Designing a minibinder against the NTR domain of human UPF0450 protein C17orf58

The target, the C17orf58 NTR domain, has the sequence: CARACRSDLDEREAFCESEFAVNGIVHDVDVLGAGIRLVTLLVDRDGLYKMNRLYLTPDGFFFRVHMLALDSSSCNKPCPEFKPGSRYIVMGHIYHKRRQLPTALLQVLRGRLRPGDGLLRSSSSYVKRFNRKREGQIQGAIHTQC

The starting binder is: GPVTLAELKRRARRMYRQHRRFVRAARARIDDDDEEPEFDPDYLVSMSERFQRLQRRARGNPELRRFLDRFRDVMKAVLSGDDDADERFERLMQ

Backbone model:
Amino acid sequence: CARACRSDLDEREAFCESEFAVNGIVHDVDVLGAGIRLVTLLVDRDGLYKMNRLYLTPDGFFFRVHMLALDSSSCNKPCPEFKPGSRYIVMGHIYHKRRQLPTALLQVLRGRLRPGDGLLRSSSSYVKRFNRKREGQIQGAIHTQC
Amino acid sequence: GPVTLAELKRRARRMYRQHRRFVRAARARIDDDDEEPEFDPDYLVSMSERFQRLQRRARGNPELRRFLDRFRDVMKAVLSGDDDADERFERLMQ
Repeated sequence: CARACRSDLDEREAFCESEFAVNGIVHDVDVLGAGIRLVTLLVDRDGLYKMNRLYLTPDGFFFRVHMLALDSSSCNKPCPEFKPGSRYIVMGHIYHKRRQLPTALLQVLRGRLRPGDGLLRSSSSYVKRFNRKREGQIQGAIHTQC
Repeated sequence: GPVTLAELKRRARRMYRQHRRFVRAARARIDDDDEEPEFDPDYLVSMSERFQRLQRRARGNPELRRFLDRFRDVMKAVLSGDDDADERFERLMQ
């Protein structure tokens, strides 16, 4: 179970393969079903490592970043865990078009996922607690342009 | 009426004191100084909304906007645990 929940990518690999990379504090986690969560992060300007077309909602001290987290379903536990109030490094893909997701999932979402929101799949995303060592690896990847 | 720099400084000092207390309390709850603290996200949003209201009142006044941009940086430094945040705040308030 724990193996299915862990990313196999290190920080540099995940950064180079992702469409977005941020660090932020979890504001809210809304569980919609088994392995389906909507997550809101509070991200400051220094925490926007790569944004491309990521949709950002300004909010005073922060940008709000919204994302859909889709877990491997086999564990019956959230995977990865997003603890409200804790800071995470998050890298993944961006939701662009409805065809990226099954119609049944779009019905569950009820329009709560918009183009530009993050899209995290357990096999292709990186989610880990923030620390300076991990940030250093990302800054290295930015500097070398992958 | 129009907001003054003096009024913004008074509000910023009250917000800074509250923010400092909040961050100290959050850091006091962790056992390992190398761990990142857990912050109450409702507090962060509330304080961010207070700041946003000040930004709206400063719209159209570059001096006030520069003050608020620097204030935002100081508030971020407190949240990040930077050792020089108090010194930076007092310089801003001069």

None of these binders has been made or assayed, so every structure and outcome is a prediction.

The first mutant carries two loop swaps, E36->K and P37->I. Binder E36 rests against target F130, while P37 only grazes target G85. If these swaps are introduced, the predicted verdict is impaired binding, so the starting design remains the reference. K36 merely brushes target R129. Although binder D34 gains a salt bridge to target R132, lysine probably suits this arginine-rich patch poorly.

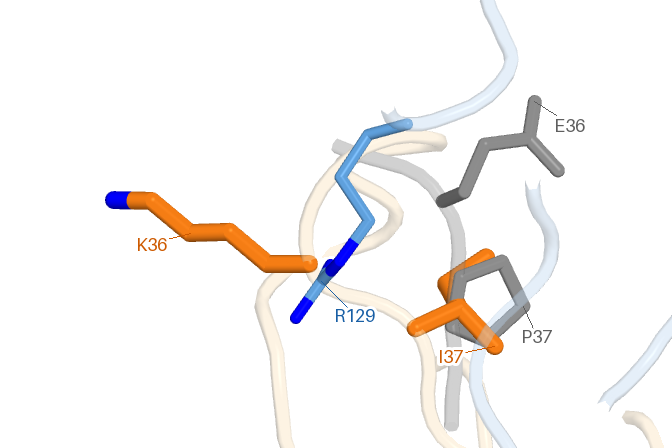
E36->K and P37->I near target R129, with the old binder overlaid on the new pose, old side chains gray, new ones orange and target residues blue. Dashes in these pictures mark polar contacts in a single prediction; the discussion ignores those that don't recur across predictions.

The next mutant combines F39->H in the loop with Q52->N in helix 2. F39 lies against target I25 and shares a backbone hydrogen bond with target G85; Q52 touches target G60. Introducing the pair sharply lowers predicted affinity. N52 hydrogen-bonds to target D59 and G60, but H39 keeps only the backbone bond. Losing the hydrophobic contact with I25 may outweigh the polar gains.

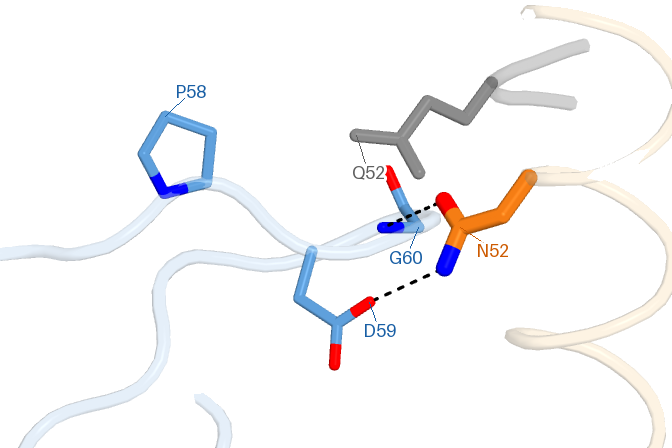
Q52->N beside target P58, D59 and G60.

Q52->A and Q55->R both fall in helix 2, where Q52 contacts target G60 and Q55 hardly reaches it. Following these swaps, the complex shows improved predicted binding, and this mutant becomes the reference. A52 just skims target D59 and G60, R55 has no lasting partner, and binder E38 gains a hydrogen bond to target S86. A small residue may fit better against G60, though neither swap is tested alone.

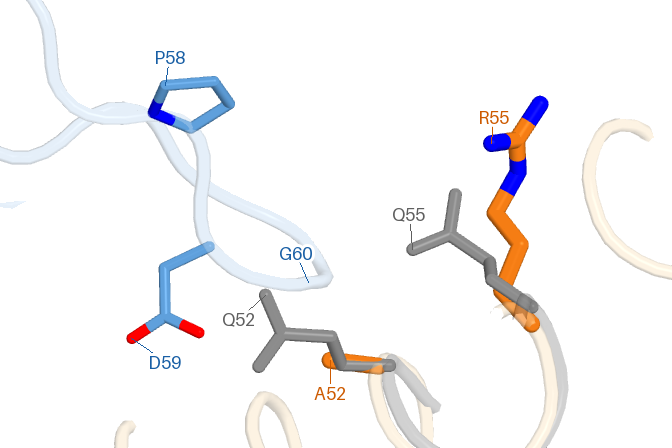
Q52->A and Q55->R with target P58, D59 and G60.

E36->L and A52->Y replace the glutamate on target F130 and the alanine beside target D59 and G60. In terms of predicted binding, this is a large step backward from the reference. No reliable binding arrangement emerges, so explanations are tentative: tyrosine may crowd G60, and leucine removes an acid near target arginines.

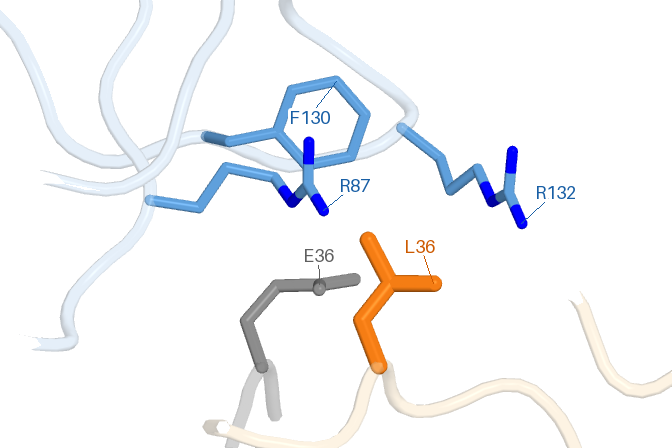
E36->L with target R87, F130 and R132.

L44->R changes a helix 2 leucine nestled among target I25, L42 and F62, while R59->Q changes a loop residue with no regular target contact. The thing to know about this pair is that it greatly weakens the modelled interaction. The binder's placement becomes uncertain, plausibly because a charge is costly to bury in a hydrophobic patch.

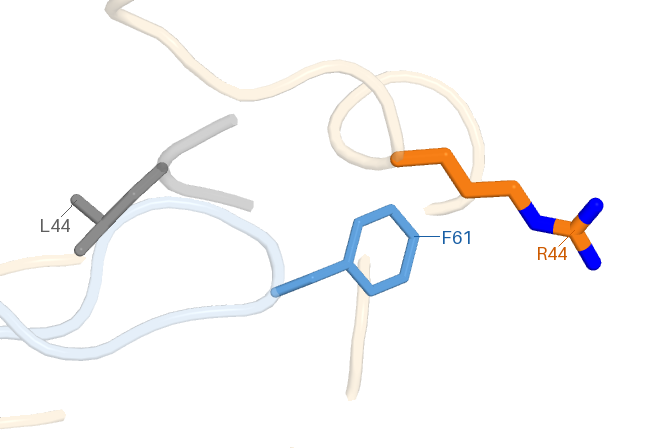
L44->R near target F61, with the old binder overlaid on the new pose.

P37->S and P41->S replace a loop proline that grazes target G85 and a helix 2 proline seated on target H27 and G85. This mutant, compared with the reference, is predicted to reduce affinity severely. S41 hydrogen-bonds to H27, but binder L44 leaves target L42 and binder S48 loses its bond to target D59. The serines may loosen the loop or shift the helix.

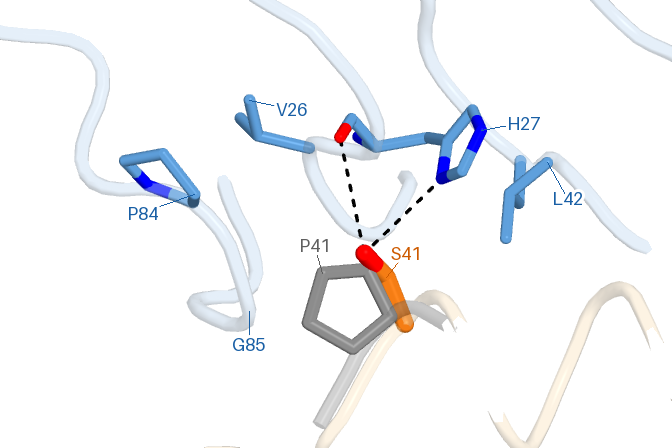
P41->S among target V26, H27, L42, P84 and G85.

F51->Y and A52->Q alter neighbors in helix 2, where F51 covers target G60 and F61 and A52 skims target D59 and G60. If they are introduced, the expected verdict is severe impairment. Y51 keeps the ring's contacts and Q52 hydrogen-bonds to D59, yet binder E38 and P41 lose contacts. Added bulk here may unseat the other end of the interface.

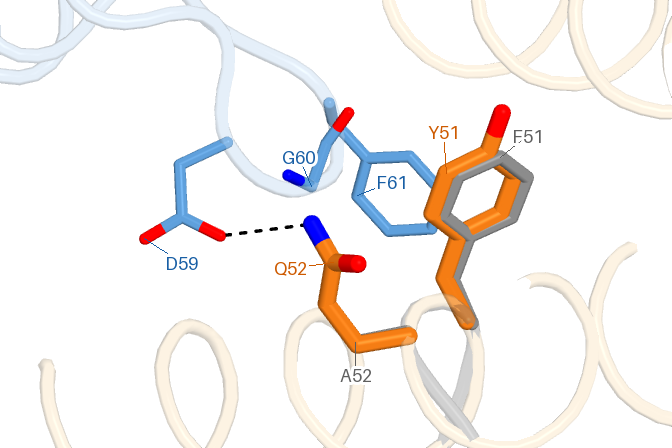
F51->Y and A52->Q with target D59, G60 and F61, the old binder overlaid on the new pose.

Also in helix 2 are V45->R and S48->K. V45 touches target H27, L42 and R64, and S48 hydrogen-bonds to the target backbone at D59 and F61. Introducing these swaps greatly lowers computed affinity and leaves no dependable pose. Lysine probably cannot replace serine's close-range bonds, and arginine may repel R64.

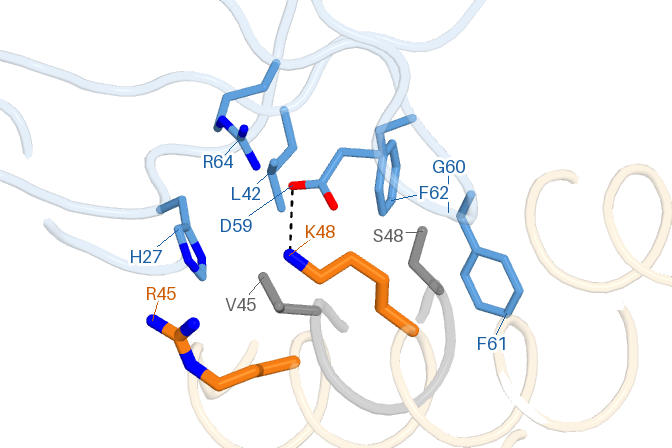
V45->R and S48->K facing target H27, L42, D59, F61 and R64.

E49->R replaces a helix 2 acid close to target D59, and K76->N replaces a helix 3 lysine that touches target D44 and forms a salt bridge with target D46. Following these swaps, predicted binding is essentially unchanged, and the reference stays. R49 finds no stable partner, while N76 trades the bridge for a hydrogen bond to the backbone of target F61. Relief of repulsion may offset the lost bridge.

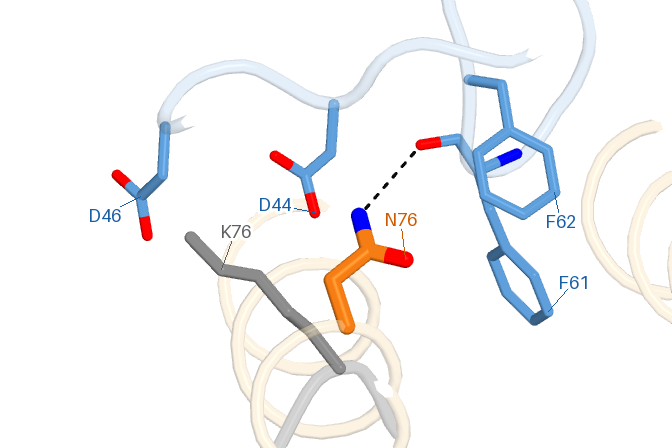
K76->N with target D44, D46, F61 and F62.

F39->S removes the loop's ring from target I25, and R72->L changes a helix 3 arginine lying along target F61. In terms of modelled binding, the pair falls far behind the reference. The complex has no trustworthy geometry, but serine is probably too small and polar to cover I25.

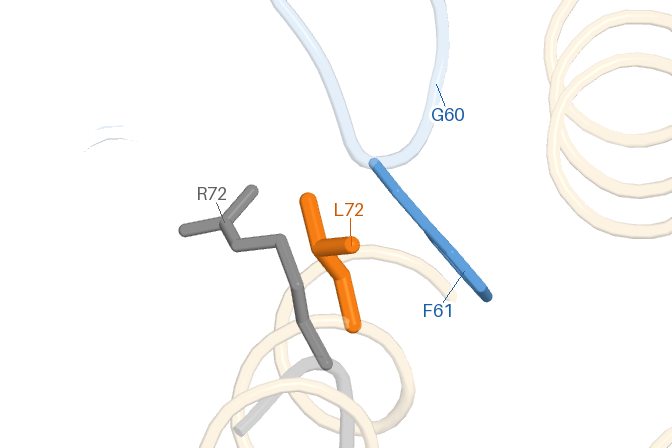
R72->L beside target G60 and F61.

V45->D and M47->K put charges into helix 2, where V45 meets target H27, L42 and R64 and M47 meets target F61. The main point is that they greatly weaken the predicted interaction. D45 gains a salt bridge to R64 and a hydrogen bond to H27 but leaves L42; K47 still touches F61. The new bonds may not repay the cost of stripping water from these charges.

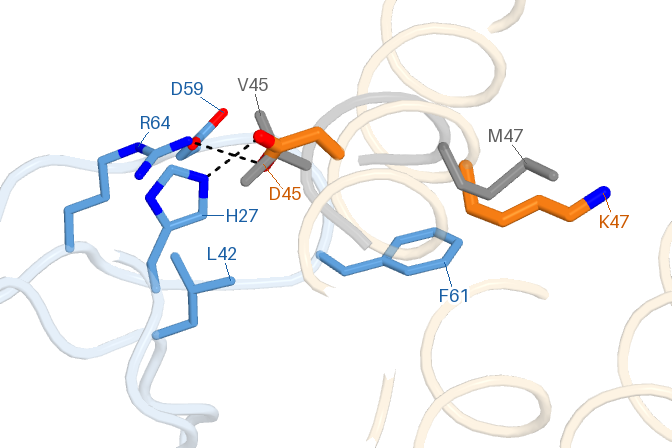
V45->D and M47->K with target H27, L42, D59, F61 and R64.

F39->Y and F51->K change two phenylalanines, the first on target I25 and the second on target G60 and F61. Compared with the reference, this mutant is predicted to lose much of its affinity. It cannot be placed with confidence. Either the added hydroxyl or the charge could disturb a nonpolar contact.

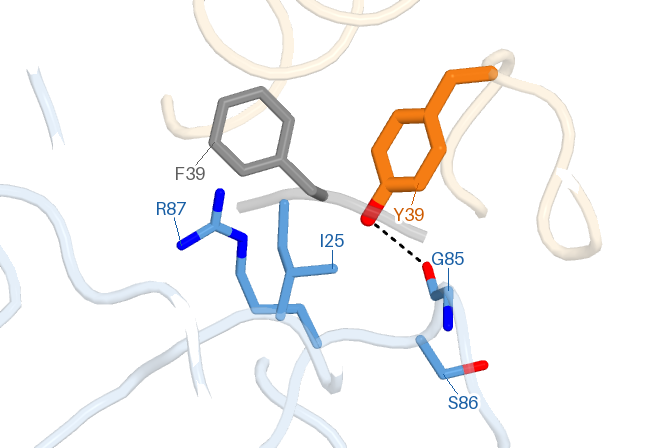
F39->Y near target I25, G85, S86 and R87, with the old binder overlaid on the new pose.

R11->E alters a helix 1 residue with no persistent target contact, and F39->W enlarges the ring on target I25. With both introduced, the predicted verdict is improvement, and this mutant becomes the reference. W39 retains I25 and the backbone bond to target G85, while binder E36 now leans on target R87. Tryptophan may cover I25 more fully, although the binder's more negative charge could also help.

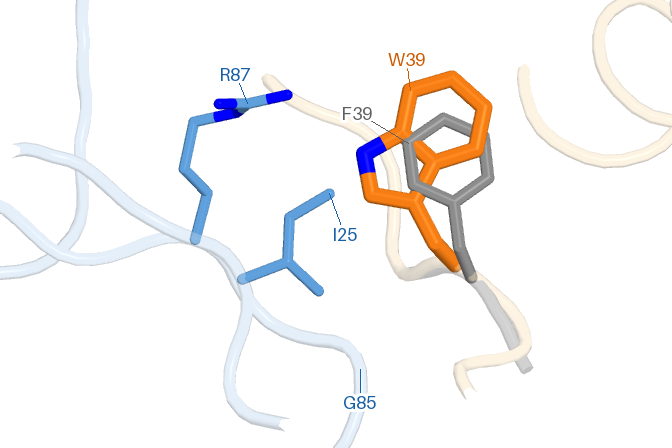
F39->W with target I25, G85 and R87.

In helix 2, P41->A trims a residue touching target H27, P84 and G85, and E49->S removes the acid near target D59. Introducing them slightly raises predicted affinity, and both pass into the reference. A41 touches only H27, and S49 has no steady partner. The small gain may reflect less repulsion from D59, with alanine sufficient against H27.

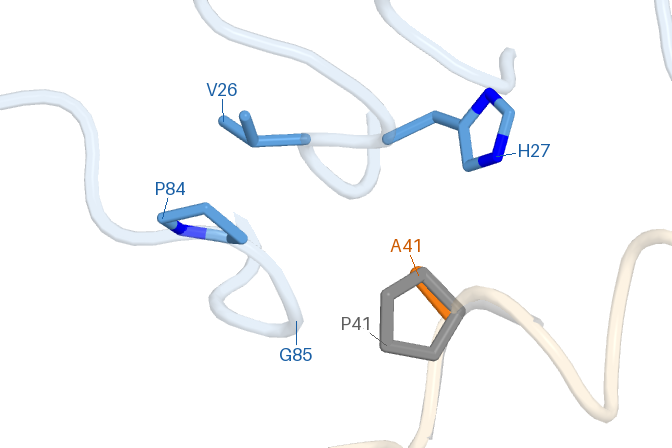
P41->A beside target V26, H27, P84 and G85.

D33->P changes a loop residue that does not engage the target, while V45->A shortens the valine on target H27 and L42. Following these swaps, the complex shows about the same computed binding, so neither is kept. A45 holds H27 but not L42, and binder L79 slips off target F62. A small nonpolar residue appears adequate at binder position 45.

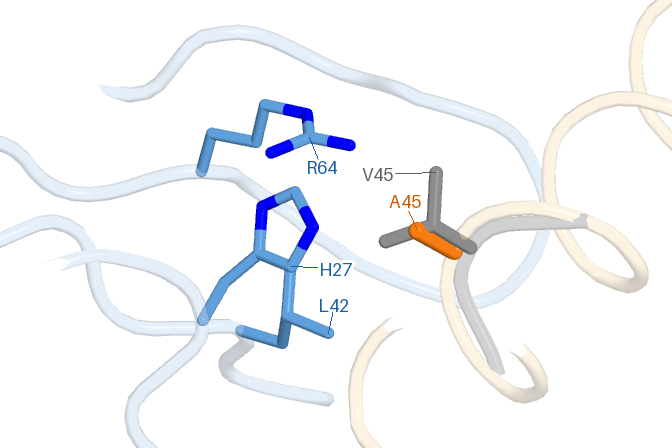
V45->A with target H27, L42 and R64.

M15->F enlarges a helix 1 residue that grazes target F61. Its partner, E36->V, replaces the glutamate that touches target F130 and forms a salt bridge with target R87. For predicted binding, this is a large step backward. F15 still only brushes F61, and V36 keeps F130 but loses R87. The missing charge is a likely cause, consistent with the other swaps of E36, though contacts elsewhere also disappear.

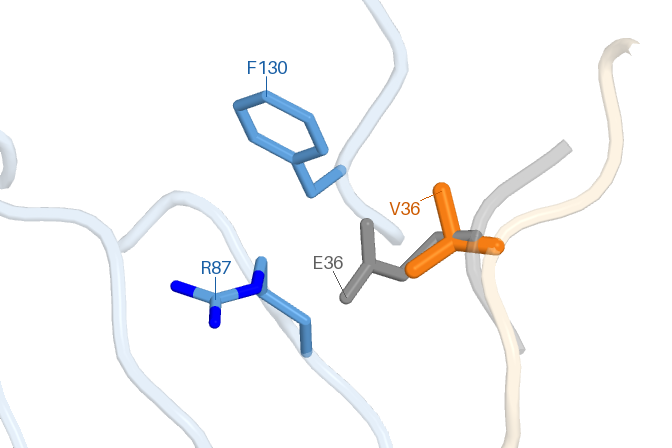
E36->V beside target R87 and F130.

F51->A takes the ring off target G60 and F61, and D82->E lengthens a loop acid with no settled target contact. The thing to know is that they slightly weaken the modelled interaction. A51 still reaches F61, E82 stays free, and binder K76 loses its salt bridge to target D46. The mild penalty suggests that the ring is useful but not essential.

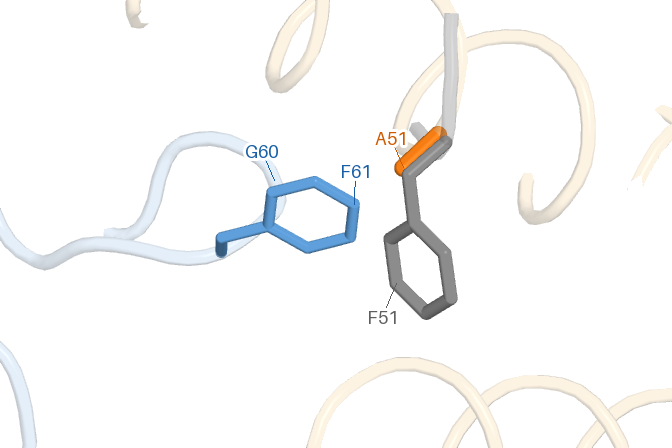
F51->A with target G60 and F61.

R20->A changes a helix 1 residue with no consistent target partner, and A41->P restores proline where alanine touches target H27. Compared with the reference, the pair is predicted to preserve affinity, and it is not adopted. P41 regains target P84 and G85 without evident benefit, suggesting that either residue serves here.

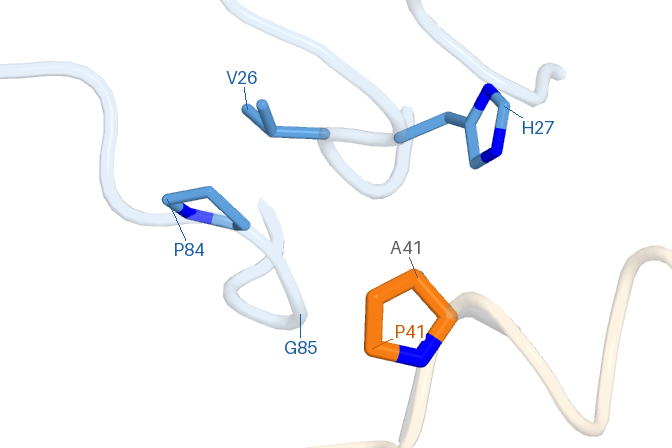
A41->P among target V26, H27, P84 and G85.

V45->A and R55->M change the helix 2 valine on target H27 and L42 and an arginine with no firm hold on the target. If they are introduced, the expected verdict is no real change, and the reference stands. A45 again keeps only H27, and M55 remains unengaged, so the valine's contact with L42 seems dispensable.

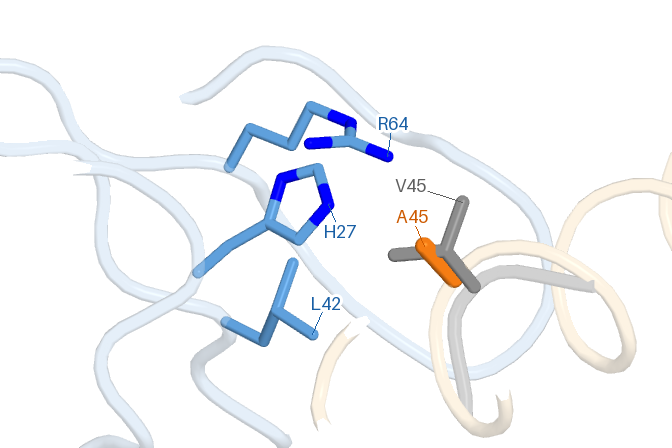
V45->A facing target H27, L42 and R64.

The best design carries R11->E, F39->W, P41->A, E49->S, Q52->A and Q55->R. It has a confidently modelled interface and is predicted to bind far better than the starting binder.

Its sequence is: GPVTLAELKREARRMYRQHRRFVRAARARIDDDDEEPEWDADYLVSMSSRFARLRRRARGNPELRRFLDRFRDVMKAVLSGDDDADERFERLMQ

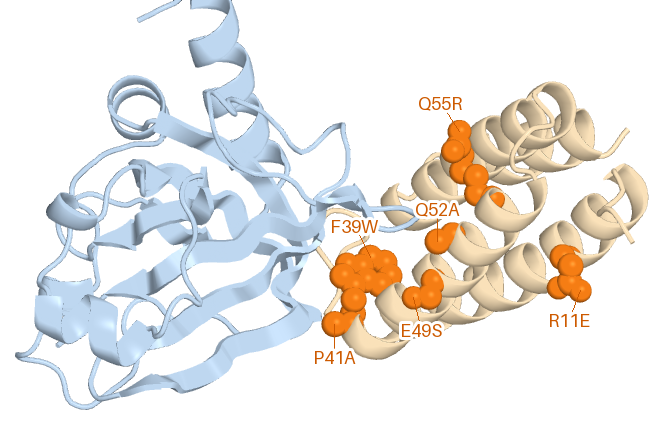
The final complex, with the target pale blue, the binder pale orange and side chains that differ from the start as orange spheres.

Because the swaps come in pairs, the preferences of single positions are inferences. In the binder's loop, the predictions favor acids at 36 and 38, facing target K83, R87 and R129, and a large hydrophobic ring at 39 that covers target I25 while its backbone bonds to target G85. Along the helices, they favor nonpolar residues at 44, 47, 51, 75 and 79 around target F61 and F62, with serine at 48 to bond to the target backbone. Binder R72 and K76 add contacts to target F61 and D46, respectively, though the lysine appears replaceable.

The predictions also favor compact side chains on the binder: alanine or proline at 41, valine or alanine at 45, and alanine at 52, perhaps with a neutral residue at 49. They disfavor losing the acid at 36, placing charges at 44, 45, 47, 48 or 51, adding bulk at 52, and trading nonpolar contacts for extra hydrogen bonds.